Engineer: The starting design is an antibody Fv against YloU, a putative alkaline shock family protein from Nonomuraea.

The target sequence is: MTLPAHGVLIPAQRIPAEQRGRTRIEDRVVSSIALQAANEVEQVREVLHRRSPAARVDGDLTTIRVDVALDYPAPVRTIASEIRNHVARRVLELTGLEVAQVDVRVTSLEVRS

The starting design is: VH: QVQLQESGPGLVKPSETLSLTCTVSGFSVNLETWHWVRQAPGKGLEWLGVIFITGSTKYNTPFTSRLTISVDTSKNQFSLKLSSVTAADTAVYYCARLEAGYGLHWGQGTLVTVSS VL: EIVLTQSPDFQSVTPKEKVTITCRASQSVDDYLHWYQQKPDQSPKLLIKHASTLESGIPSRFSGSGSGTDFTLTINSLEAEDAATYYCQQSSSLPWTFGQGTKLEIK

Co-folded model of the target and the binder:
């Protein structure tokens, strides 16, 4: 399911009986949100997602990995920090899950044509 | 690789505030979640709390009114403040890094003694 | 909060023997259970994550198994350097909790 950036419907997930009272959110939903959030950062030219899911949900926490291409020249450390913060905030906002880690890999710096 | 080093006063008087800092090297402090854990002499491990990438915090129930965890990105550090300490707060305090897979990687620890 | 109960609290063991330490959770933690080794005057060291995944650099004589509520750390052919206290820890829900520890000593 593709979620709009400002209006989010979180699909109901199957919940084990011992965890009743809380909706479980699957890896693919968090992955979709994370990849879209990374793409929203201005200097990100492309989010490279060869395989899904980019995220894993472990209890009340999630871990996320994204690969990005950035526009050249770029302050790579600053942009990577912006991506991590934005992804973590969007995932928390849309799913209620705290993000334990966002591993951002910058795979290339590309000249904008 | 990433190194964590706790620092702060080793002796704190009862009723005062215990204040510790964890200096992170080899990694930026605003990029992961950071934890504090303590161990009273001869006792087991007690999780104190966490600060998330978002700046949110969660504290173990006995500490919710006394504990503050914070981040200083300019110094690449995160900190613990524990107010109104008693002798029961005497422990080795560890900072710890959570990386993918939910495993903790620990600093060397620093002993804090609460005594008059 | 999820209580983790380890067994035994203490065990004196002969080198080369197989050692089994158990951890029981008060409710399901799925596979969000991790094992740590702590030697005297040292910080804890991660051995096993997610019930059964061996951390890089840890000897293969260590293994973990289990899911849900019952977990086991196994040391096949104990070495003298394995004398330590072992802790389980759950990351299924906050607050995170540790077992009370299992101290292994060499006979």
């Amino acid at each position: 399911m593709t979620l709009p950036a400002h209006g989010v419907l979180i699909p109901a997930q199957r919940i084990p009986a011992e965890q009743r009272g809380r909706t479980r959110i699957e890896d693919r939903v968090v992955s979709s949100i994370a990849l879209q959030a990374a793409n929203e950062v201005e200097q990100v030219r492309e989010v490279l997602h060869r395989r899904s899911p980019a995220a894993r949900v472990d209890g009340d926490l999630t871990t996320i990995r994204v690969d990005v291409a950035l526009d050249y020249p770029a302050p790579v450390r600053t942009i990577a920090s912006e991506i991590r913060n934005h992804v973590a905030r969007r995932v928390l906002e849309l799913t209620g899950l705290e993000v334990a880690q966002v591993d951002v890999r910058v795979t290339s710096l590309e000249v904008r044509s | 690789q990433v190194q964590l080093q706790e620092s702060g006063p080793g002796l704190v008087k009862p009723s005062e505030t215990l204040s510790l800092t964890c200096t992170v090297s080899g990694f930026s402090v605003n990029l992961e979640t950071w934890h504090w854990v303590r161990q009273a002499p001869g006792k087991g491990l007690e999780w104190l709390g966490v600060i998330f990438i978002t700046g949110s915090t969660k504290y173990n129930t006995p500490f919710t009114s006394r504990l503050t965890i914070s981040v200083d990105t300019s110094k690449n550090q995160f900190s613990l403040k524990l107010s109104s300490v008693t002798a029961a707060d005497t422990a080795v305090y560890y900072c710890a890094r959570l990386e993918a897979g939910y495993g903790l990687h620990w600093g060397q620890g620093t002993l804090v003694t609460v005594s008059s | 909060e999820i209580v983790l109960t380890q067994s035994p609290d203490f065990q004196s063991v002969t080198p080369k023997e197989k050692v089994t330490i158990t951890c029981r959770a008060s409710q399901s933690v799925d596979d969000y259970l991790h094992w740590y080794q702590q030697k005297p005057d040292q910080s804890p060291k991660l051995l096993i994550k997610h019930a059964s995944t061996l951390e890089s650099g840890i000897p293969s004589r260590f293994s973990g198994s289990g899911s849900g509520t019952d977990f086991t750390l196994t040391i096949n052919s104990l070495e003298a350097e394995d004398a330590a206290t072992y802790y389980c820890q759950q990351s299924s829900s906050l607050p995170w909790t540790f077992g009370q520890g299992t101290k292994l000593e060499i006979k």

How does it sit on the target?

Analyst: All the structures and binding outcomes here come from computation, and none is measured. Numbering is sequential along each chain, and binder residues are labelled heavy or light.

In CDR-H2, heavy Ile53 and Thr54 rest against Ala88 on a target helix, while heavy Thr54 and Ser56 hydrogen-bond to target Glu98. Heavy Phe52 and light Trp96 pack against Leu61 on a target strand. Heavy Leu31 meets target Ser81 and Arg84, and heavy Thr33 pairs its backbone with that of target Ala100. Light Tyr32 lies over target Asp58 and Gly59, and light Asp31 forms a salt bridge with target Arg56.

Engineer: What happens with three mutations in CDR-H3: heavy leucine 98 to valine, alanine 100 to leucine and tyrosine 102 to arginine?

Analyst: The design ranks far worse than the start. Originally, the backbone of heavy Ala100 hydrogen-bonds to target Gln101, while heavy Leu98 and Tyr102 only graze the target. The variant has no reliable pose, so the effects of altered bulk and added charge cannot be separated.

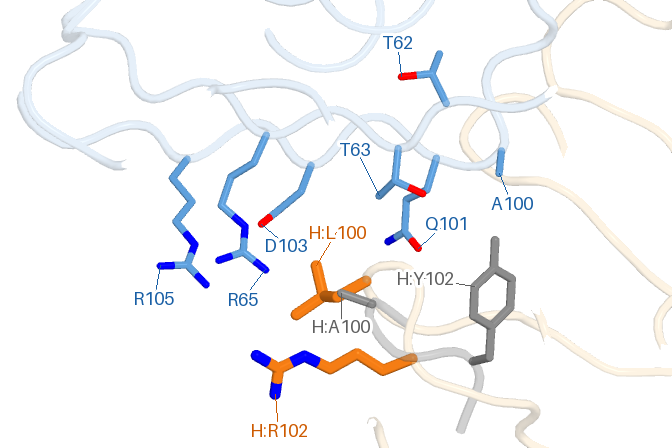
Heavy alanine 100 to leucine and tyrosine 102 to arginine near target Thr63, Arg65 and Gln101, with old side chains gray, new ones orange and target residues blue. Dashes in these pictures mark polar contacts in a single prediction; the text counts only contacts that most of the models share.

Engineer: And heavy glutamate 99 to leucine, in the same loop?

Analyst: Predicted affinity is lower than for the start. The glutamate brushes target Gln101, whereas leucine finds no lasting partner. The pose shifts, and heavy Thr54 loses its hydrogen bond to target Glu98, so the cost may be indirect.

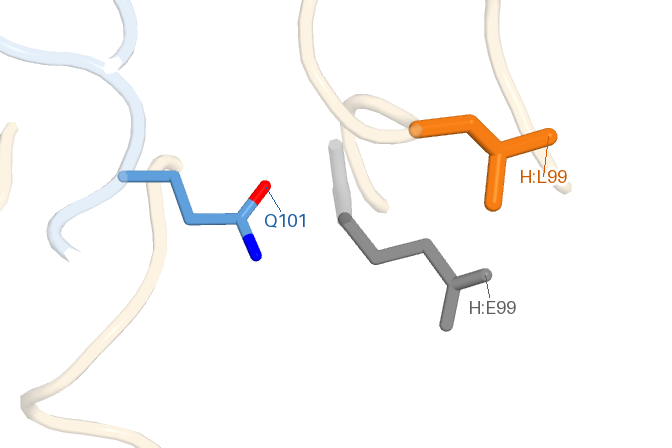
Heavy glutamate 99 to leucine beside target Gln101.

Engineer: What about heavy threonine 54 to glutamine, in CDR-H2?

Analyst: That is predicted to impair binding severely. Threonine sits against target Ala88 and Leu92 and hydrogen-bonds to target Glu98. Glutamine leaves the binder without a dependable placement, perhaps because a long polar side chain fits poorly against this nonpolar patch of helix.

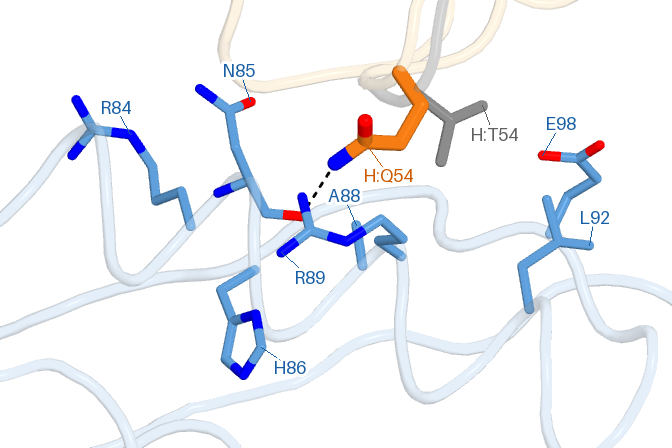
Heavy threonine 54 to glutamine near target Ala88, Leu92 and Glu98.

Engineer: How does its neighbour fare, heavy isoleucine 53 to tryptophan?

Analyst: It ranks far worse, and the start remains the running best. Isoleucine fits against target Ala88 and Gln101. No trustworthy pose emerges with tryptophan, whose large ring probably needs more room than this site offers.

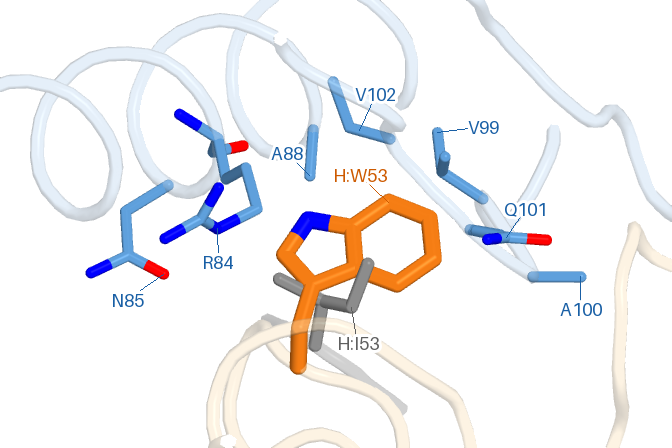
Heavy isoleucine 53 to tryptophan, laid onto the earlier pose, near target Ala88, Gln101 and Val102.

Engineer: Suppose heavy leucine 31 to isoleucine in CDR-H1 comes with light serine 92 to glycine and serine 93 to arginine in CDR-L3.

Analyst: This is expected to be a weaker binder than the start. Heavy Ile31 keeps the contact with target Arg84 but loses target Ser81. The light positions skim the target loop around Asp60 both before and after. Lost packing could contribute, though no mutation is isolated here.

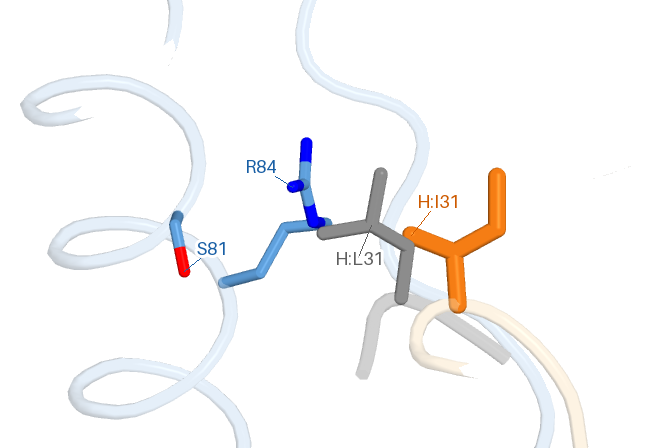
Heavy leucine 31 to isoleucine beside target Ser81 and Arg84.

Engineer: What does heavy threonine 54 to isoleucine do?

Analyst: It is predicted to improve binding and becomes the running best. Isoleucine stays against target Ala88, giving up the contact with target Leu92 and the hydrogen bond to target Glu98. The pose shifts, and heavy Glu32 gains a hydrogen bond to target Gln101. Isoleucine branches near the backbone as threonine does, but is wholly nonpolar, which may suit the helix surface.

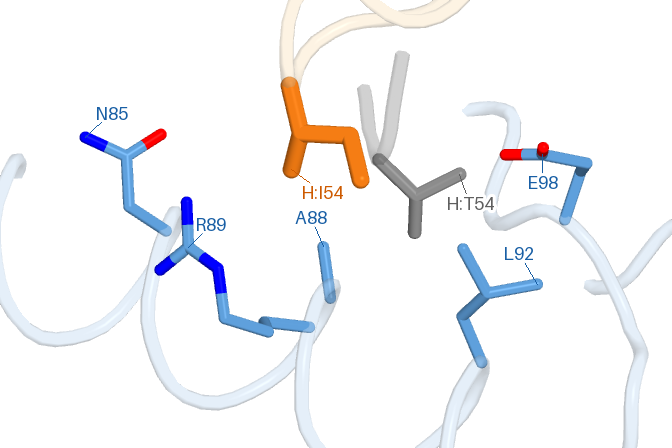
Heavy threonine 54 to isoleucine near target Ala88, Leu92 and Glu98.

Engineer: From that design, what about heavy isoleucine 54 to glycine?

Analyst: Predicted affinity is lower, so heavy Ile54 is carried forward. Glycine makes a backbone hydrogen bond to target Glu98 in a different pose, but has no side chain to cover target Ala88. Taken together, the variants here suggest that compact, branched packing matters more than that hydrogen bond.

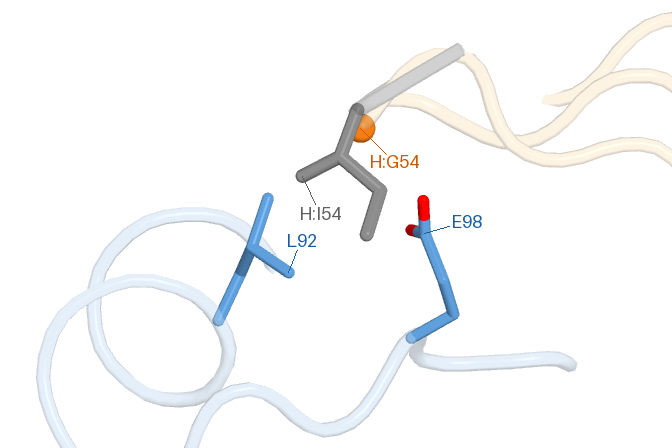
Heavy isoleucine 54 to glycine near target Leu92 and Glu98, with the old binder laid onto the new pose.

Engineer: And heavy tyrosine 102 to aspartate, in CDR-H3?

Analyst: That is expected to hurt a great deal. In the running best, the tyrosine lies against target Arg56. Aspartate might seem a natural partner for arginine, yet the variant has no reliable pose. Losing the ring and placing a negative charge near target Asp58 are both plausible causes.

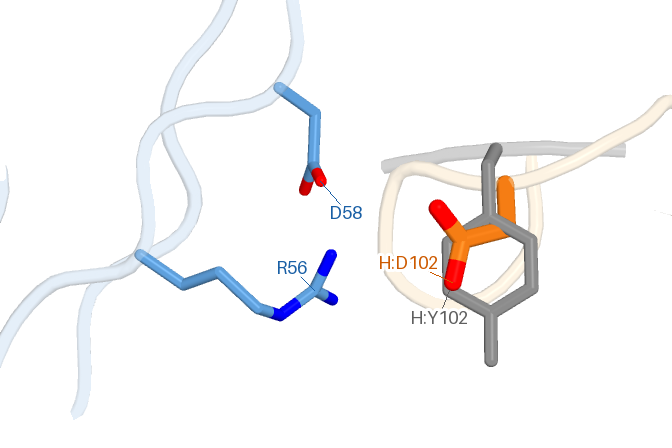
Heavy tyrosine 102 to aspartate, laid onto the earlier pose, beside target Arg56 and Asp58.

Engineer: What comes of a mutation in each light CDR: aspartate 31 to tyrosine, histidine 50 to aspartate and tryptophan 96 to methionine?

Analyst: The design ranks far worse than the running best. Beforehand, light Trp96 packs against target Leu61, light His50 grazes target Asp58, and light Asp31 no longer has a stable partner. The variant cannot be placed with confidence. Lost aromatic packing or repulsion between aspartates could be responsible, but the mutations are not tested separately.

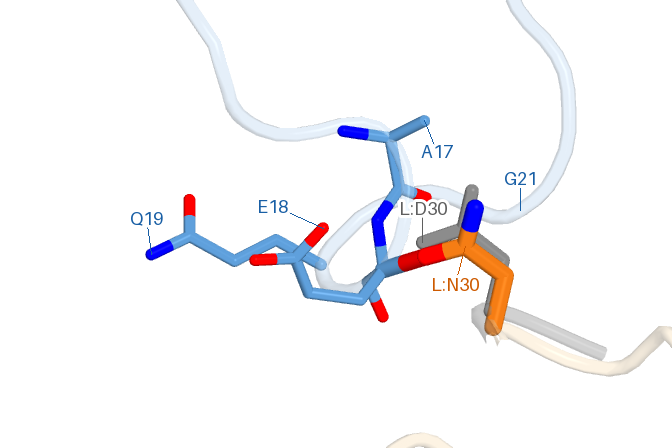
Light aspartate 30 to asparagine near target Glu18, Gln19 and Gly21.



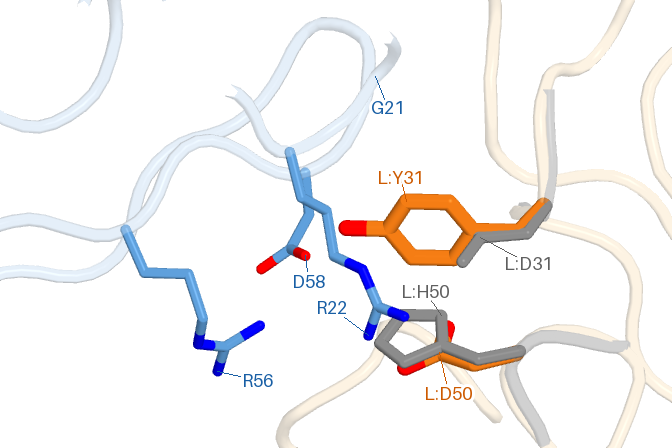
Light histidine 50 to aspartate and aspartate 31 to tyrosine, laid onto the earlier pose, near target Arg22, Arg56 and Asp58.

Engineer: Just before that design comes light aspartate 30 to asparagine, in CDR-L1. How does it compare with the same running best?

Analyst: It is predicted to impair binding. Aspartate has only a glancing contact with target Gly21, and asparagine has no persistent one. Elsewhere, heavy Glu32 still touches target Gln101 but loses its hydrogen bond, so removing the charge may act indirectly.

Engineer: What about heavy isoleucine 53 to tryptophan, now with heavy Ile54 beside it?

Analyst: Predicted affinity is again far lower. Heavy Ile53 now nestles against target Ala88, Gln101 and Val102, and tryptophan yields no dependable pose. The same result in both backgrounds supports a size limit here.

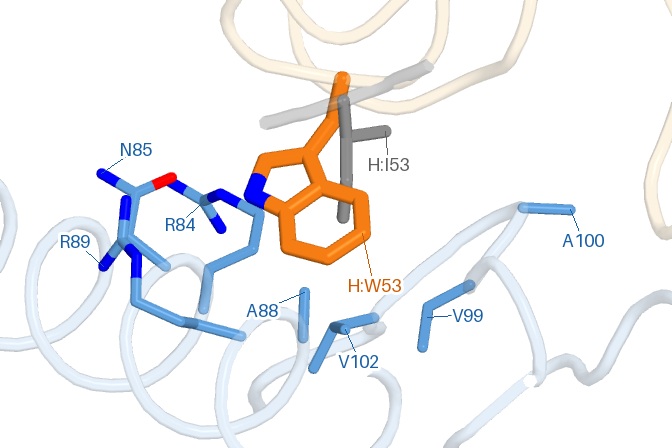
Heavy isoleucine 53 to tryptophan, laid onto the earlier pose, near target Arg84, Ala88 and Val102.

Engineer: And heavy isoleucine 53 to leucine, with heavy alanine 100 to proline and light aspartate 30 to glycine?

Analyst: The combination ranks worse. In a shifted pose, heavy Leu53 trades target Ala88 for target Ala100. Heavy Pro100 meets target Thr63, replacing alanine's backbone hydrogen bond to target Arg56, and light Gly30 holds no contact. Light Tyr32 gains a hydrogen bond to target Asp58 but lets go of target Val57 and Gly59. Any of the mutations could contribute.

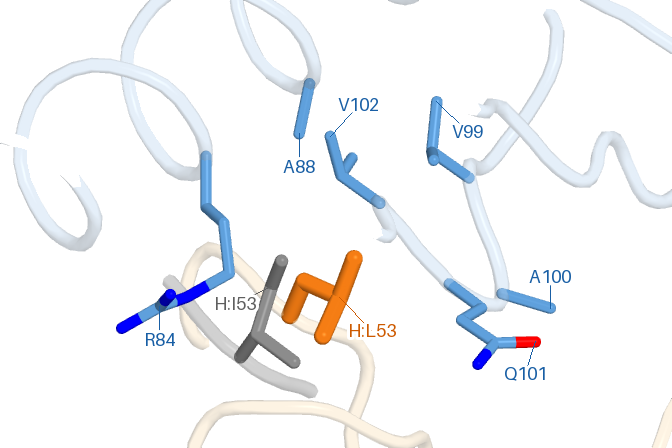
Heavy isoleucine 53 to leucine among target Ala88, Ala100, Gln101 and Val102.

Engineer: What does light serine 93 to arginine do alone?

Analyst: It is expected to hurt. Like serine, arginine only brushes target Asp60, forming no salt bridge despite the opposite charges. Heavy Glu32 also loses its hydrogen bond to target Gln101. The local contacts do not explain the decline.

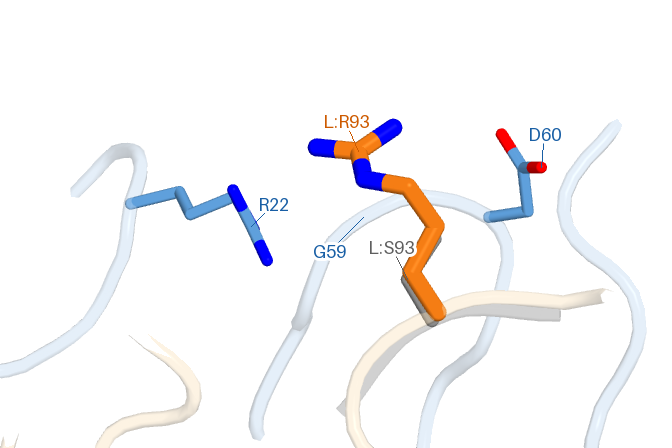
Light serine 93 to arginine near target Arg22 and Asp60, with the old binder laid onto the new pose.

Engineer: How about heavy glutamate 32 to isoleucine in CDR-H1, heavy glycine 101 to asparagine in CDR-H3 and light leucine 94 to lysine in CDR-L3?

Analyst: This is expected to be a much weaker binder, despite several new contacts. Heavy Asn101 hydrogen-bonds to target Asp58 and Thr63, which glycine merely grazes, and light Lys94 adds a salt bridge with target Asp60. However, heavy Ile32 touches target Gln101 without the hydrogen bond, heavy Phe52 leaves target Leu61, and light Tyr32 moves its hydrogen bond from the target's Val57 backbone to Gly59. Burying polar groups costs them their water, so the gains may not repay the losses.

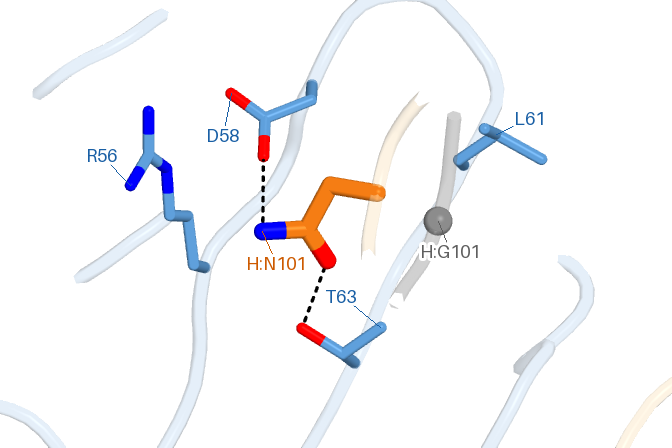
Heavy glycine 101 to asparagine near target Asp58 and Thr63, with the old binder laid onto the new pose.

Engineer: And heavy glutamate 32 to aspartate, heavy glycine 101 to proline and light serine 92 to aspartate?

Analyst: Predicted affinity is higher, and all three join heavy Ile54 in the running best. Light Asp92 keeps the backbone hydrogen bond with target Asp60 and adds a salt bridge with target Arg22. Heavy Asp32 gives up the bond to target Gln101, while heavy Pro101 lightly touches target Asp58 and Thr63. Heavy Lys58 now packs against target Glu98, and light Tyr32 hydrogen-bonds to target Asp58. The charge pair and a stiffer CDR-H3 are plausible benefits, though neither is isolated.

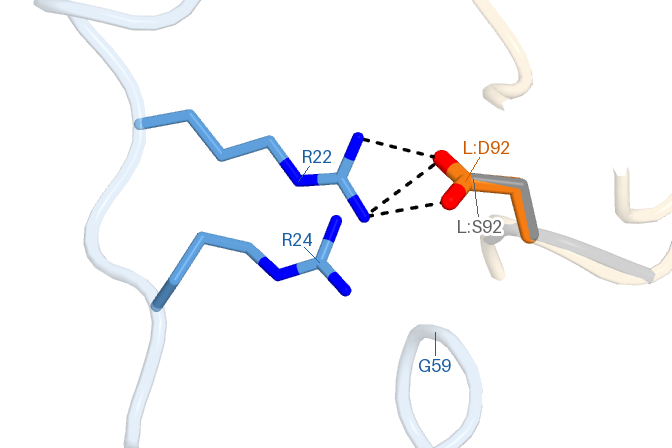
Light serine 92 to aspartate near target Arg22, Arg24 and Gly59, with the old binder laid onto the new pose.

Engineer: What follows from heavy threonine 33 to isoleucine in CDR-H1, with light aspartate 30 to glycine and aspartate 31 to asparagine?

Analyst: That design ranks far worse. Heavy Ile33 touches target Ala100 but lacks the hydroxyl to bond to its backbone as threonine does. Light Gly30 loses a salt bridge that aspartate now makes with target Arg14, and light position 31 stays unpartnered. Heavy Ile53 also parts from target Gln101, and heavy Lys58 from target Glu98. The lost polar contacts may share the blame.

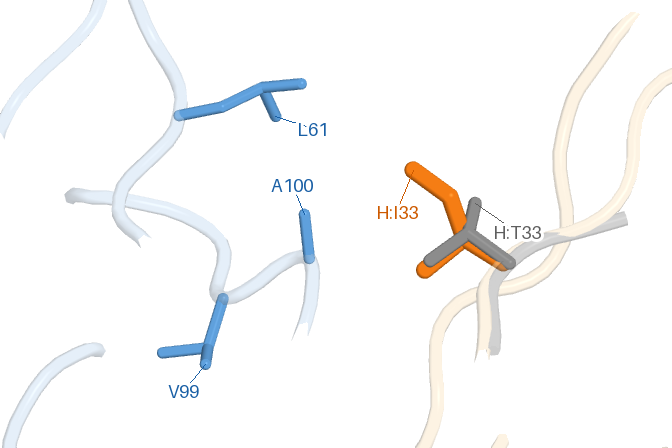
Heavy threonine 33 to isoleucine near target Leu61, Val99 and Ala100.

Engineer: What about light aspartate 31 to serine, in CDR-L1?

Analyst: It is expected to help and becomes the running best. Neither residue holds a lasting contact with the target, so the contacts do not explain the gain.

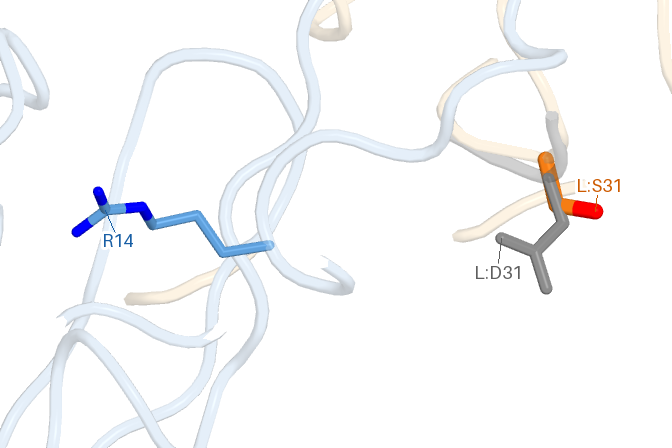
Light aspartate 31 to serine, shown with target Arg14.

Engineer: Which design is best overall?

Analyst: That one, which ranks far better than the start and has a confidently predicted interface. It carries heavy Asp32, Ile54 and Pro101 with light Ser31 and Asp92.

Its sequence is: VH: QVQLQESGPGLVKPSETLSLTCTVSGFSVNLDTWHWVRQAPGKGLEWLGVIFIIGSTKYNTPFTSRLTISVDTSKNQFSLKLSSVTAADTAVYYCARLEAPYGLHWGQGTLVTVSS VL: EIVLTQSPDFQSVTPKEKVTITCRASQSVDSYLHWYQQKPDQSPKLLIKHASTLESGIPSRFSGSGSGTDFTLTINSLEAEDAATYYCQQSDSLPWTFGQGTKLEIK

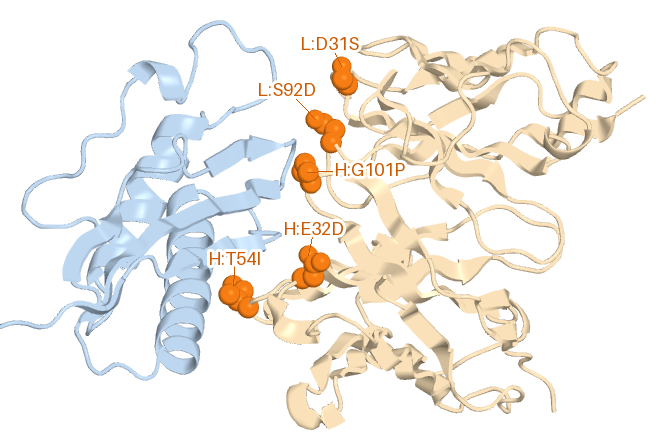
The whole final complex, with the target pale blue, the binder pale orange and side chains that differ from the start as orange spheres.

Engineer: What does this target want from a binder?

Analyst: The predictions favor compact, branched nonpolar side chains at heavy 53 and 54 against target Ala88. They favor keeping the aromatics, with heavy Phe52 and light Trp96 on target Leu61, and heavy Tyr102 and light Tyr32 hydrogen-bonding to target Asp58. Small hydroxyl residues also feature, with heavy Thr33 bonding to the backbone of target Ala100 and heavy Ser56 to target Glu98. The best design pairs light Asp30 and Asp92 with target Arg24 and Arg22 respectively, sets heavy Pro101 against target Asp58, and has a neutral serine at light 31.

The predictions disfavor tryptophan at heavy 53, glutamine or glycine at heavy 54, leucine at heavy 99, aspartate at heavy 102, arginine at light 93 and loss of the charge at light 30. They also caution against adding polar contacts at the expense of existing packing.